Interviewer: The target is a DUF2314 domain-containing protein from Aeromonas: MKPYKLTNAEEKAAAFPNTFKLPDAEARASLGPGIYAKLGFEPCIENCPTERMWVLVLNRLEGQPYLYEGILKNDPEFFPPEMLSCYDVVHFSPEHILDILRP

The starting nanobody, numbered sequentially along its chain, is: EVQLVESGGGVVQPGGSLRLSCAASGFTLSGRPIYWYRQAAGIERELIASIFKGDRKLYVDSVKGRFTISRDNSENTMYLQMNSLRAEDTGLYYCTADKGLKLGEFFGDADQYWGQGTLVTVSS

Structure prediction before any mutation:
């Protein structure tokens, strides 16, 4: 059972179009290894805030419920280490992507 | 002074092998995620291999089964063994290592040490 849920960024952008801007759908669907994606991590713990953190993309998955596999690159502030830590593997899809960094 | 210095690049025929080395100085590689990137002419750099938490190794599909990333902590050096080389493997190869984990710090490539690159040319 996952200790968190990923924010659906597409739903947030649709609900708050004047205050929330997403990368293009094409950009979010075309990430490759070495690109960074910002995701919202919603803890499955009462009264814990959502954390927006960066994930380094390692692989594009095929035929899976998620399109991407990556590793978390921030140290969570509100998750206990046993629930989520920096460098944990994260699976996600284009609808979860809040921002992209192509350094 | 912190440095990563790649070596071992050169010209090789298709089907050949090369072993790239990356010596670290000014910091220790042990316990850090380490990576190899490559860049072909006119293309953005791509991550091709990594070692991260729990010594888990990950490779992009185009190099799986042909390339092996490794680390020798006693020599403070990382390696990329490249076998069955193909023309499309030609490019400049960079080693990288994460600078270190700190709460709230992250700025993409600025969170990694980078080498200067070593050129690999696969041609007959």
């Amino acid at each position: 059972m996952k200790p968190y849920k990923l924010t659906n960024a597409e739903e947030k952008a649709a609900a708050f179009p004047n205050t929330f801007k997403l990368p293009d759908a094409e950009a979010r669907a075309s990430l490759g290894p070495g690109i960074y994606a910002k995701l919202g991590f919603e803890p499955c713990i009462e009264n814990c805030p959502t954390e927006r953190m960066w994930v380094l993309v390692l692989n594009r998955l095929e035929g899976q419920p998620y399109l991407y596999e990556g590793i978390l690159k921030n140290d969570p502030e509100f998750f206990p280490p046993e629930m989520l830590s920096c460098y944990d593997v994260v699976h996600f899809s284009p609808e979860h992507i809040l921002d992209i960094l192509r350094p | 002074e912190v440095q990563l210095v790649e070596s071992g690049g050169g010209v090789v025929q298709p089907g050949g092998s090369l072993r790239l080395s990356c010596a670290a100085s000014g910091f220790t590689l042990s316990g850090r995620p380490i990576y190899w990137y490559r860049q072909a002419a006119g293309i953005e750099r791509e991550l091709i291999a990594s070692i991260f938490k729990g010594d888990r190794k990950l490779y992009v599909d185009s190099v799986k089964g042909r390339f092996t990333i490794s680390r020798d902590n006693s020599e403070n050096t990382m390696y990329l063994q490249m076998n069955s080389l193909r023309a499309e493997d030609t490019g400049l190869y960079y080693c990288t290592a994460d600078k270190g984990l700190k709460l709230g710090e992250f700025f993409g490539d600025a969170d990694q040490y980078w080498g200067q690159g070593t050129l690999v040319t696969v041609s007959s």

Designer: Every structure and binding effect here is computed, so each is a presumably reasonable guess rather than a measurement.

Interviewer: The binder's CDR3 residue Asp98 forms a salt bridge with target Lys73 and a hydrogen bond with target Tyr87. What does leucine in its place do to the interaction?

Designer: It is predicted to loosen it greatly, so the start remains our baseline. No reliable bound arrangement emerges, probably because leucine can make neither polar contact.

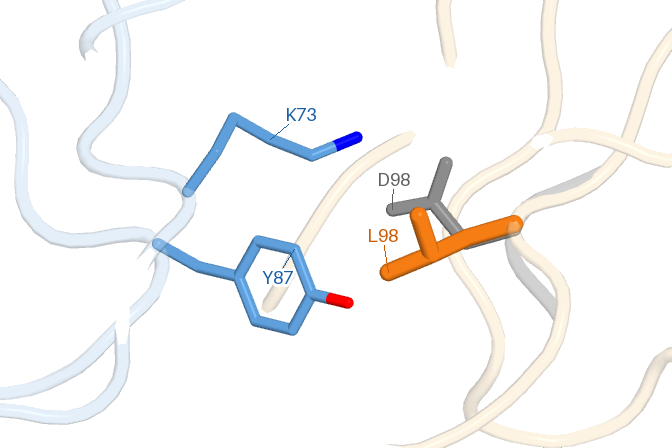
Leucine (orange) in place of Asp98 (gray), overlaid on the earlier pose, with target Lys73 and Tyr87 (blue). Only one of the repeated predictions is pictured each time, with dashes for its possible hydrogen bonds; a bond that most other predictions lack is treated as absent in the text.

Interviewer: In CDR2, Phe52 rests against target Ile71. How would isoleucine there change the interaction?

Designer: It would strengthen it greatly, by prediction, and this becomes the baseline. Ile52 reaches both Leu58 and Ile71 of the target, suggesting that a smaller, branched side chain fits this hydrophobic patch better. Binder Pro33 also meets target Ile71, while Asp98 trades its hydrogen bond to target Tyr87 for packing.

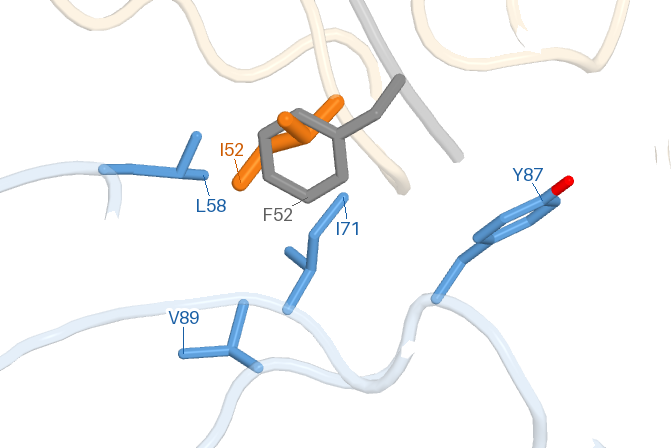
Isoleucine in place of Phe52, with target Leu58, Ile71, Tyr87 and Val89.

Interviewer: CDR3's Phe106 now lies against target Tyr36, Trp54 and Leu101. Summarise the consequence of lysine in its place.

Designer: Reduced predicted binding. Lys106 finds no lasting partner, although binder Phe107 picks up target Tyr36. A positive charge may be unwelcome on this aromatic patch near target Lys73.

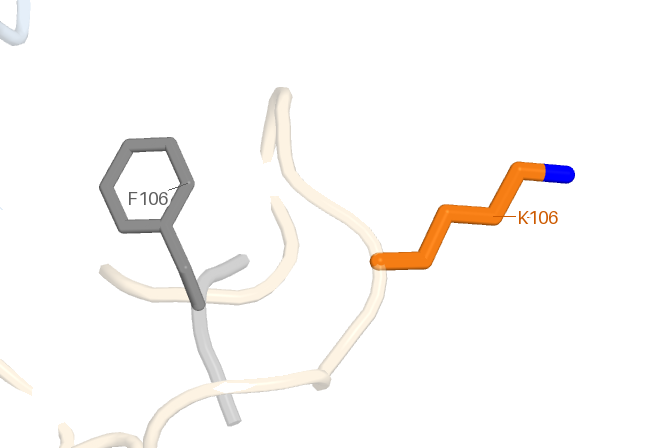
Lysine in place of Phe106, with the old binder overlaid on the new pose.

Interviewer: Asp109, also in CDR3, hydrogen-bonds to target Tyr36 and touches target Pro103. How does serine there look?

Designer: Poor; modelled binding deteriorates. Serine only grazes Pro103 and loses the hydrogen bond, perhaps because it is too short.

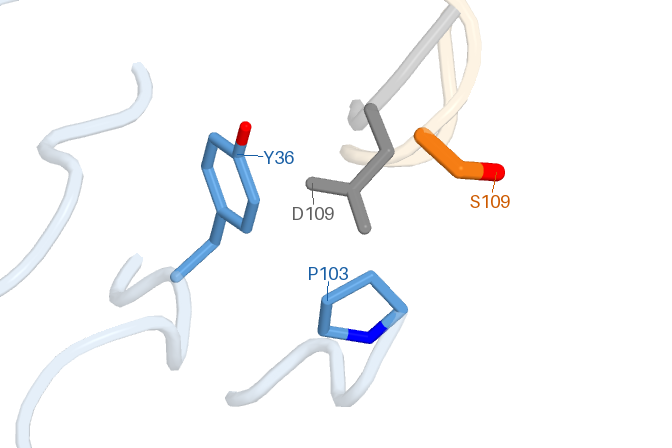
Serine in place of Asp109, with target Tyr36 and Pro103.

Interviewer: CDR2's Arg56 forms a salt bridge with target Glu69. With serine in its place, is binding stronger or weaker?

Designer: Weaker, in the prediction. Serine makes no stable contact, and the lost charge pair is the likely cost.

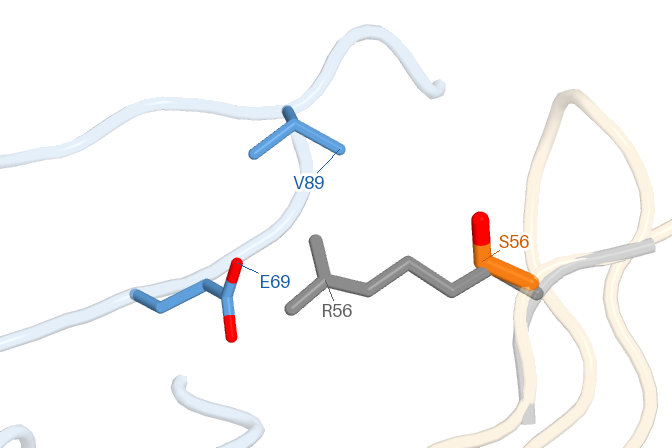
Serine in place of Arg56, with target Glu69 and Val89.

Interviewer: Glu105 in CDR3 has a backbone hydrogen bond with target Asn74. What does substituting leucine do?

Designer: It loosens the predicted interaction. The bond disappears and leucine finds nothing to hold. Since that bond involves backbone, the substitution may act by changing how the loop sits.

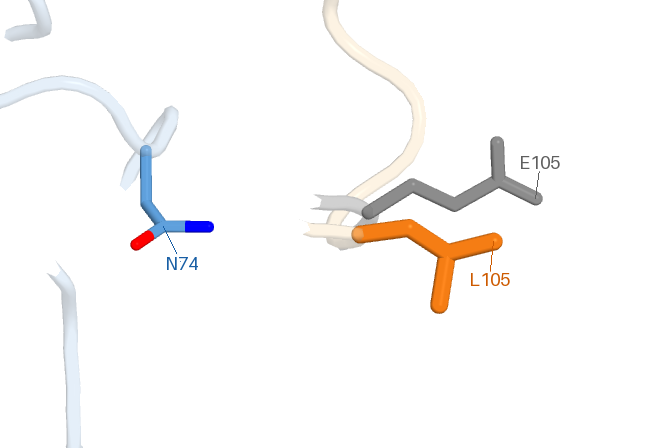
Leucine in place of Glu105, with target Asn74.

Interviewer: The binder's Pro33, in CDR1, sits against target Ile71 and Tyr87. How would alanine change things?

Designer: It would be expected to strengthen binding, and it joins Ile52 in the baseline. Ala33 keeps only Tyr87, and the binder shifts. Its framework Leu47 gains a backbone-to-backbone hydrogen bond with target Pro33 and contact with target Leu56, while leaving target Gly34. Ile52 exchanges target Leu58 for Tyr87, and binder Lys53 loses a salt bridge with target Asp88. The benefit plausibly comes from this overall reseating.

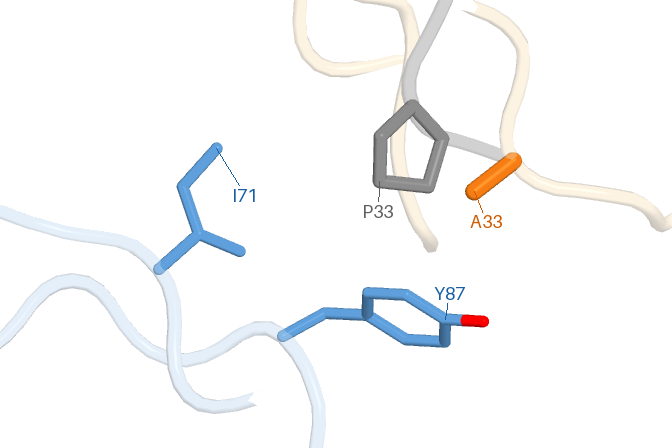
Alanine in place of binder Pro33, with target Ile71 and Tyr87.

Interviewer: The binder's Leu101, in CDR3, just brushes target Lys73. What is the consequence of phenylalanine there?

Designer: Essentially unaltered predicted binding, so leucine stays. The ring only skims target Asp75, suggesting that extra bulk has little to grip here.

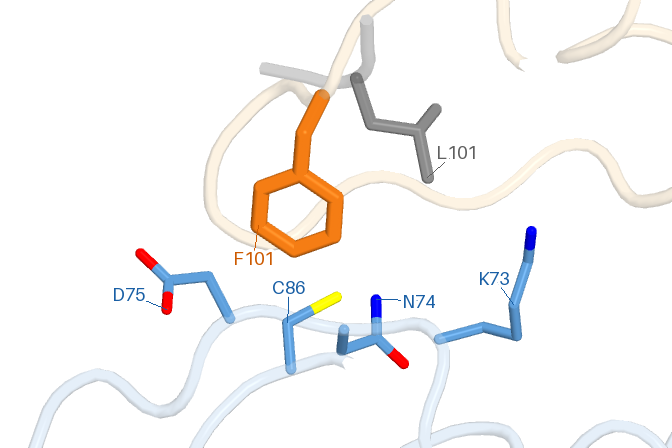
Phenylalanine in place of binder Leu101, with target Lys73, Asn74, Asp75 and Cys86.

Interviewer: Arg32 in CDR1 has no persistent contact with the target. How does asparagine in its place look?

Designer: Very poor; computed binding deteriorates sharply. Asn32 makes no lasting contact either, so direct contacts don't explain it. Elsewhere, binder Leu58, Phe106 and Asp109 lose their links to target Val89, Trp54 and Tyr36 respectively, while Phe107 gains target Leu101. Arginine may help organise the binder's loops.

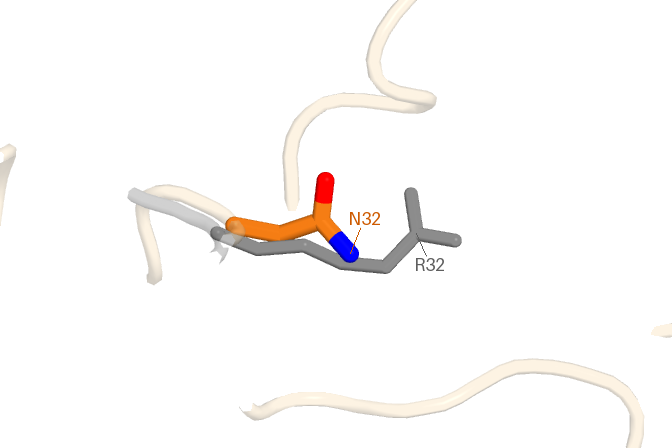
Asparagine in place of the binder's Arg32.

Interviewer: CDR3's Gly108 lightly touches target Tyr36 and Leu101. Stronger or weaker with proline?

Designer: Neither; the prediction is about equal, and glycine stays. Proline settles against target Tyr36, Trp54 and Leu101, but Phe106 lets go of target Tyr36, Trp54 and Lys73. Gain and loss seem to cancel.

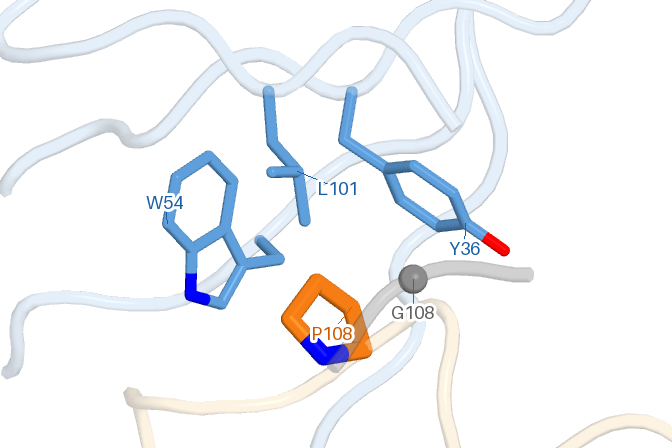
Proline in place of Gly108, with target Tyr36, Trp54 and Leu101.

Interviewer: So the baseline's Phe106 covers target Tyr36, Trp54 and Lys73. What does asparagine in its place do?

Designer: Nothing notable; the modelled interaction holds, as does the baseline. Asn106 has no regular partner, and Asp109 loses its bond to target Tyr36. However, binder Leu103 moves onto target Trp54 and Lys73 and makes a backbone hydrogen bond with target Asn74, which may compensate.

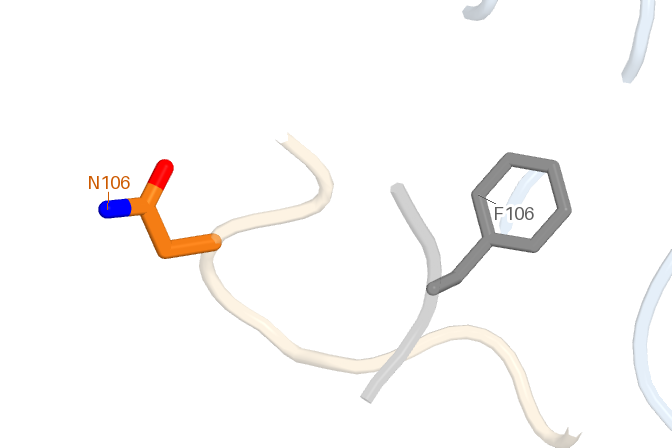
Asparagine in place of Phe106, with the old binder overlaid on the new pose.

Interviewer: The binder's Ile52 now contacts target Ile71 and Tyr87. How would valine change the interaction?

Designer: It likely wouldn't, by prediction, so isoleucine is kept. The shorter valine retains only Tyr87, but binder Arg56 gains a hydrogen bond to that residue's backbone, possibly offsetting the loss.

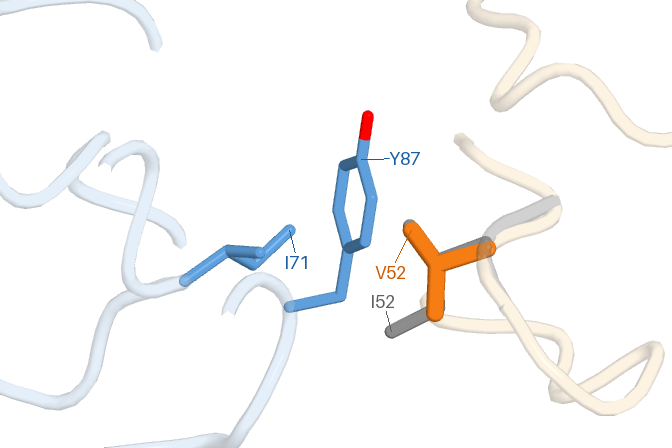
Valine in place of Ile52, with target Ile71 and Tyr87.

Interviewer: The binder's Leu58, in CDR2, nestles among the target's Leu58, Ile71 and Val89. Summarise the tyrosine variant.

Designer: Reduced computed binding. Of those three, tyrosine keeps only Leu58, so the ring probably fits badly. Binder Val60 and Asp61 also lose packing against target Leu58 and Asn59 respectively, despite new contacts from binder Leu47 and Arg56.

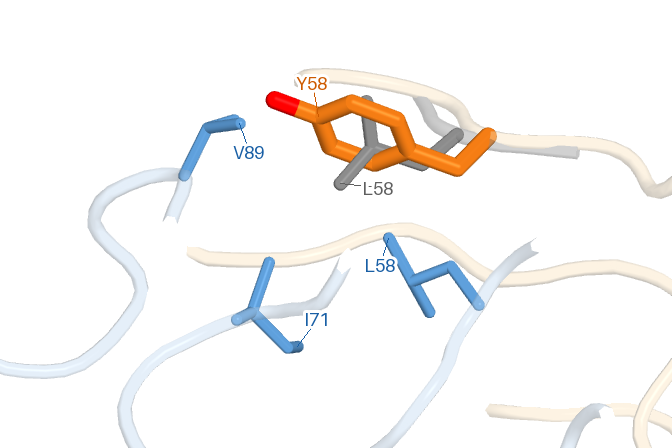
Tyrosine in place of binder Leu58, with target Leu58, Ile71 and Val89.

Interviewer: How does isoleucine look in place of binder Leu101, with its glancing touch on target Lys73?

Designer: Unremarkable, with predicted binding about unchanged and the baseline kept. Like phenylalanine, it scarcely reaches target Asp75, which fits a peripheral position.

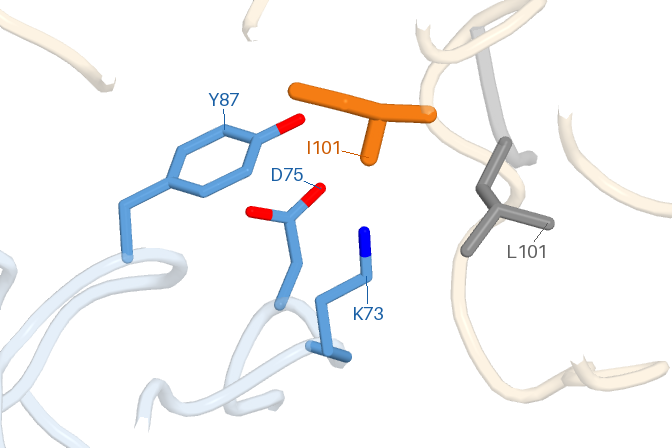
Isoleucine in place of binder Leu101, with target Lys73, Asp75 and Tyr87.

Interviewer: And isoleucine in place of binder Leu58, which meets target Leu58, Ile71 and Val89: stronger or weaker?

Designer: Far weaker, as modelled. Isoleucine touches target Leu58 and Asn59 but leaves Ile71 and Val89. Binder Tyr59 loses its backbone hydrogen bond with target Asn59, and Leu47 and Ile52 come off target Leu56 and Tyr87 respectively. Salt bridges from binder Lys53 and Arg56 return without rescuing it. Branching nearer the backbone apparently spoils the fit, although the size is the same.

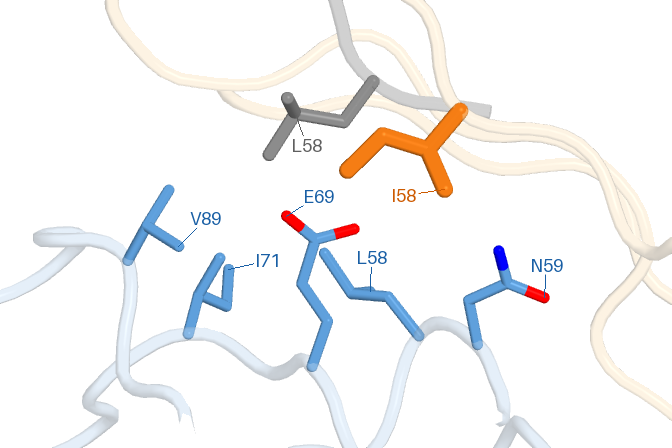
Isoleucine in place of binder Leu58, with target Leu58, Asn59, Glu69, Ile71 and Val89.

Interviewer: CDR3's Phe107 hardly reaches target Leu101. What does valine in its place do?

Designer: Nothing notable; the predicted interaction holds, and phenylalanine stays. Valine lies against target Tyr36, Trp54 and Lys73, perhaps adding little because the baseline already covers them.

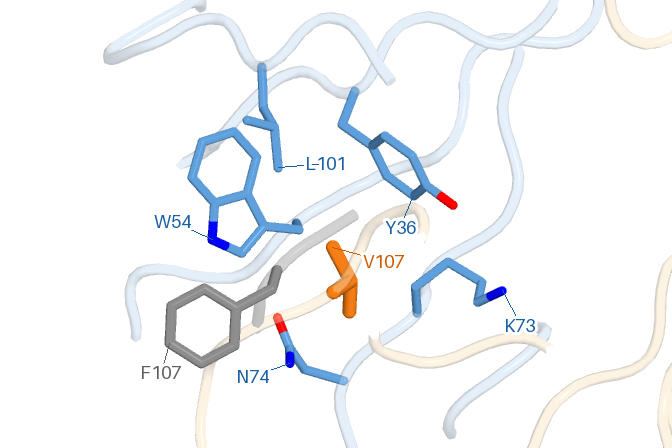
Valine in place of Phe107, with target Tyr36, Trp54, Lys73, Asn74 and Leu101.

Interviewer: How would aspartate in place of binder Phe106, which rests on target Tyr36, Trp54 and Lys73, change the interaction?

Designer: No real change is expected, and the baseline stands. Aspartate merely grazes target Lys38, while binder Leu58 loses target Val89 and Asp109 its bond to target Tyr36. Neighbours again seem to compensate: Phe107 covers target Trp54, Leu103 makes a backbone hydrogen bond with target Asn74, and Asp111 forms a salt bridge with target Lys73.

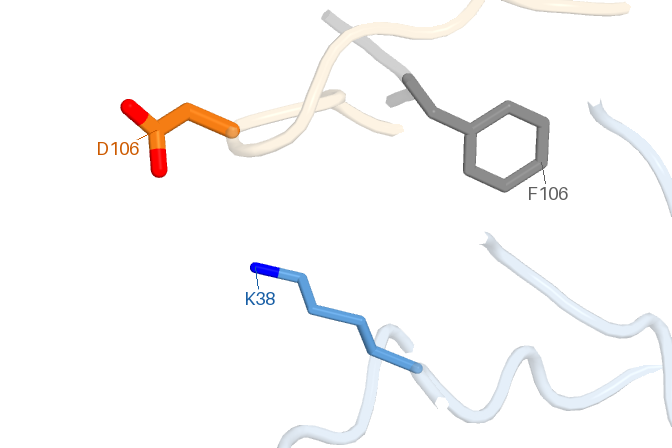
Aspartate in place of Phe106, with target Lys38 and the old binder overlaid on the new pose.

Interviewer: Which variant ranks highest overall?

Designer: The one with isoleucine in place of Phe52 and alanine in place of Pro33. Its interface is confidently modelled, and it is predicted to bind far better than the start: EVQLVESGGGVVQPGGSLRLSCAASGFTLSGRAIYWYRQAAGIERELIASIIKGDRKLYVDSVKGRFTISRDNSENTMYLQMNSLRAEDTGLYYCTADKGLKLGEFFGDADQYWGQGTLVTVSS

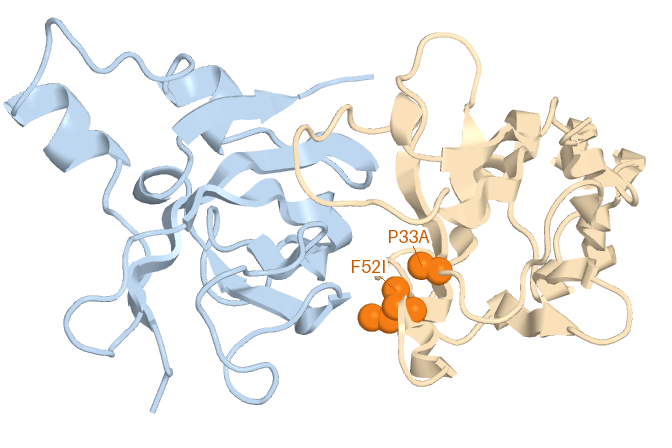
The final complex, with the target pale blue, the binder pale orange, and Ala33 and Ile52 as orange spheres.

Interviewer: What does this target want from a binder?

Designer: The predictions favor closely fitting aliphatic side chains against the target's Leu58, Ile71, Tyr87 and Val89. On the binder, that means leucine at 58, isoleucine or valine at 52, and alanine at 33. Binder Tyr35, Leu47 and Tyr59 through Asp61 extend that surface, though no variant tests them.

They also favor keeping binder Asp98 for target Lys73 and Tyr87, and Asp109 for target Tyr36. Arg32, Arg56 and Glu105 look worth retaining in the binder, even without steady contacts in the final complex. Binder positions 101, 107 and 108 appear more forgiving, and several CDR3 residues can cover target Tyr36 and Trp54.

The predictions argue against leucine at binder position 98, aromatic rings at 52 or 58, and isoleucine at 58. Position 106 tolerates asparagine or aspartate, whereas lysine, tried on an earlier baseline, is disfavored.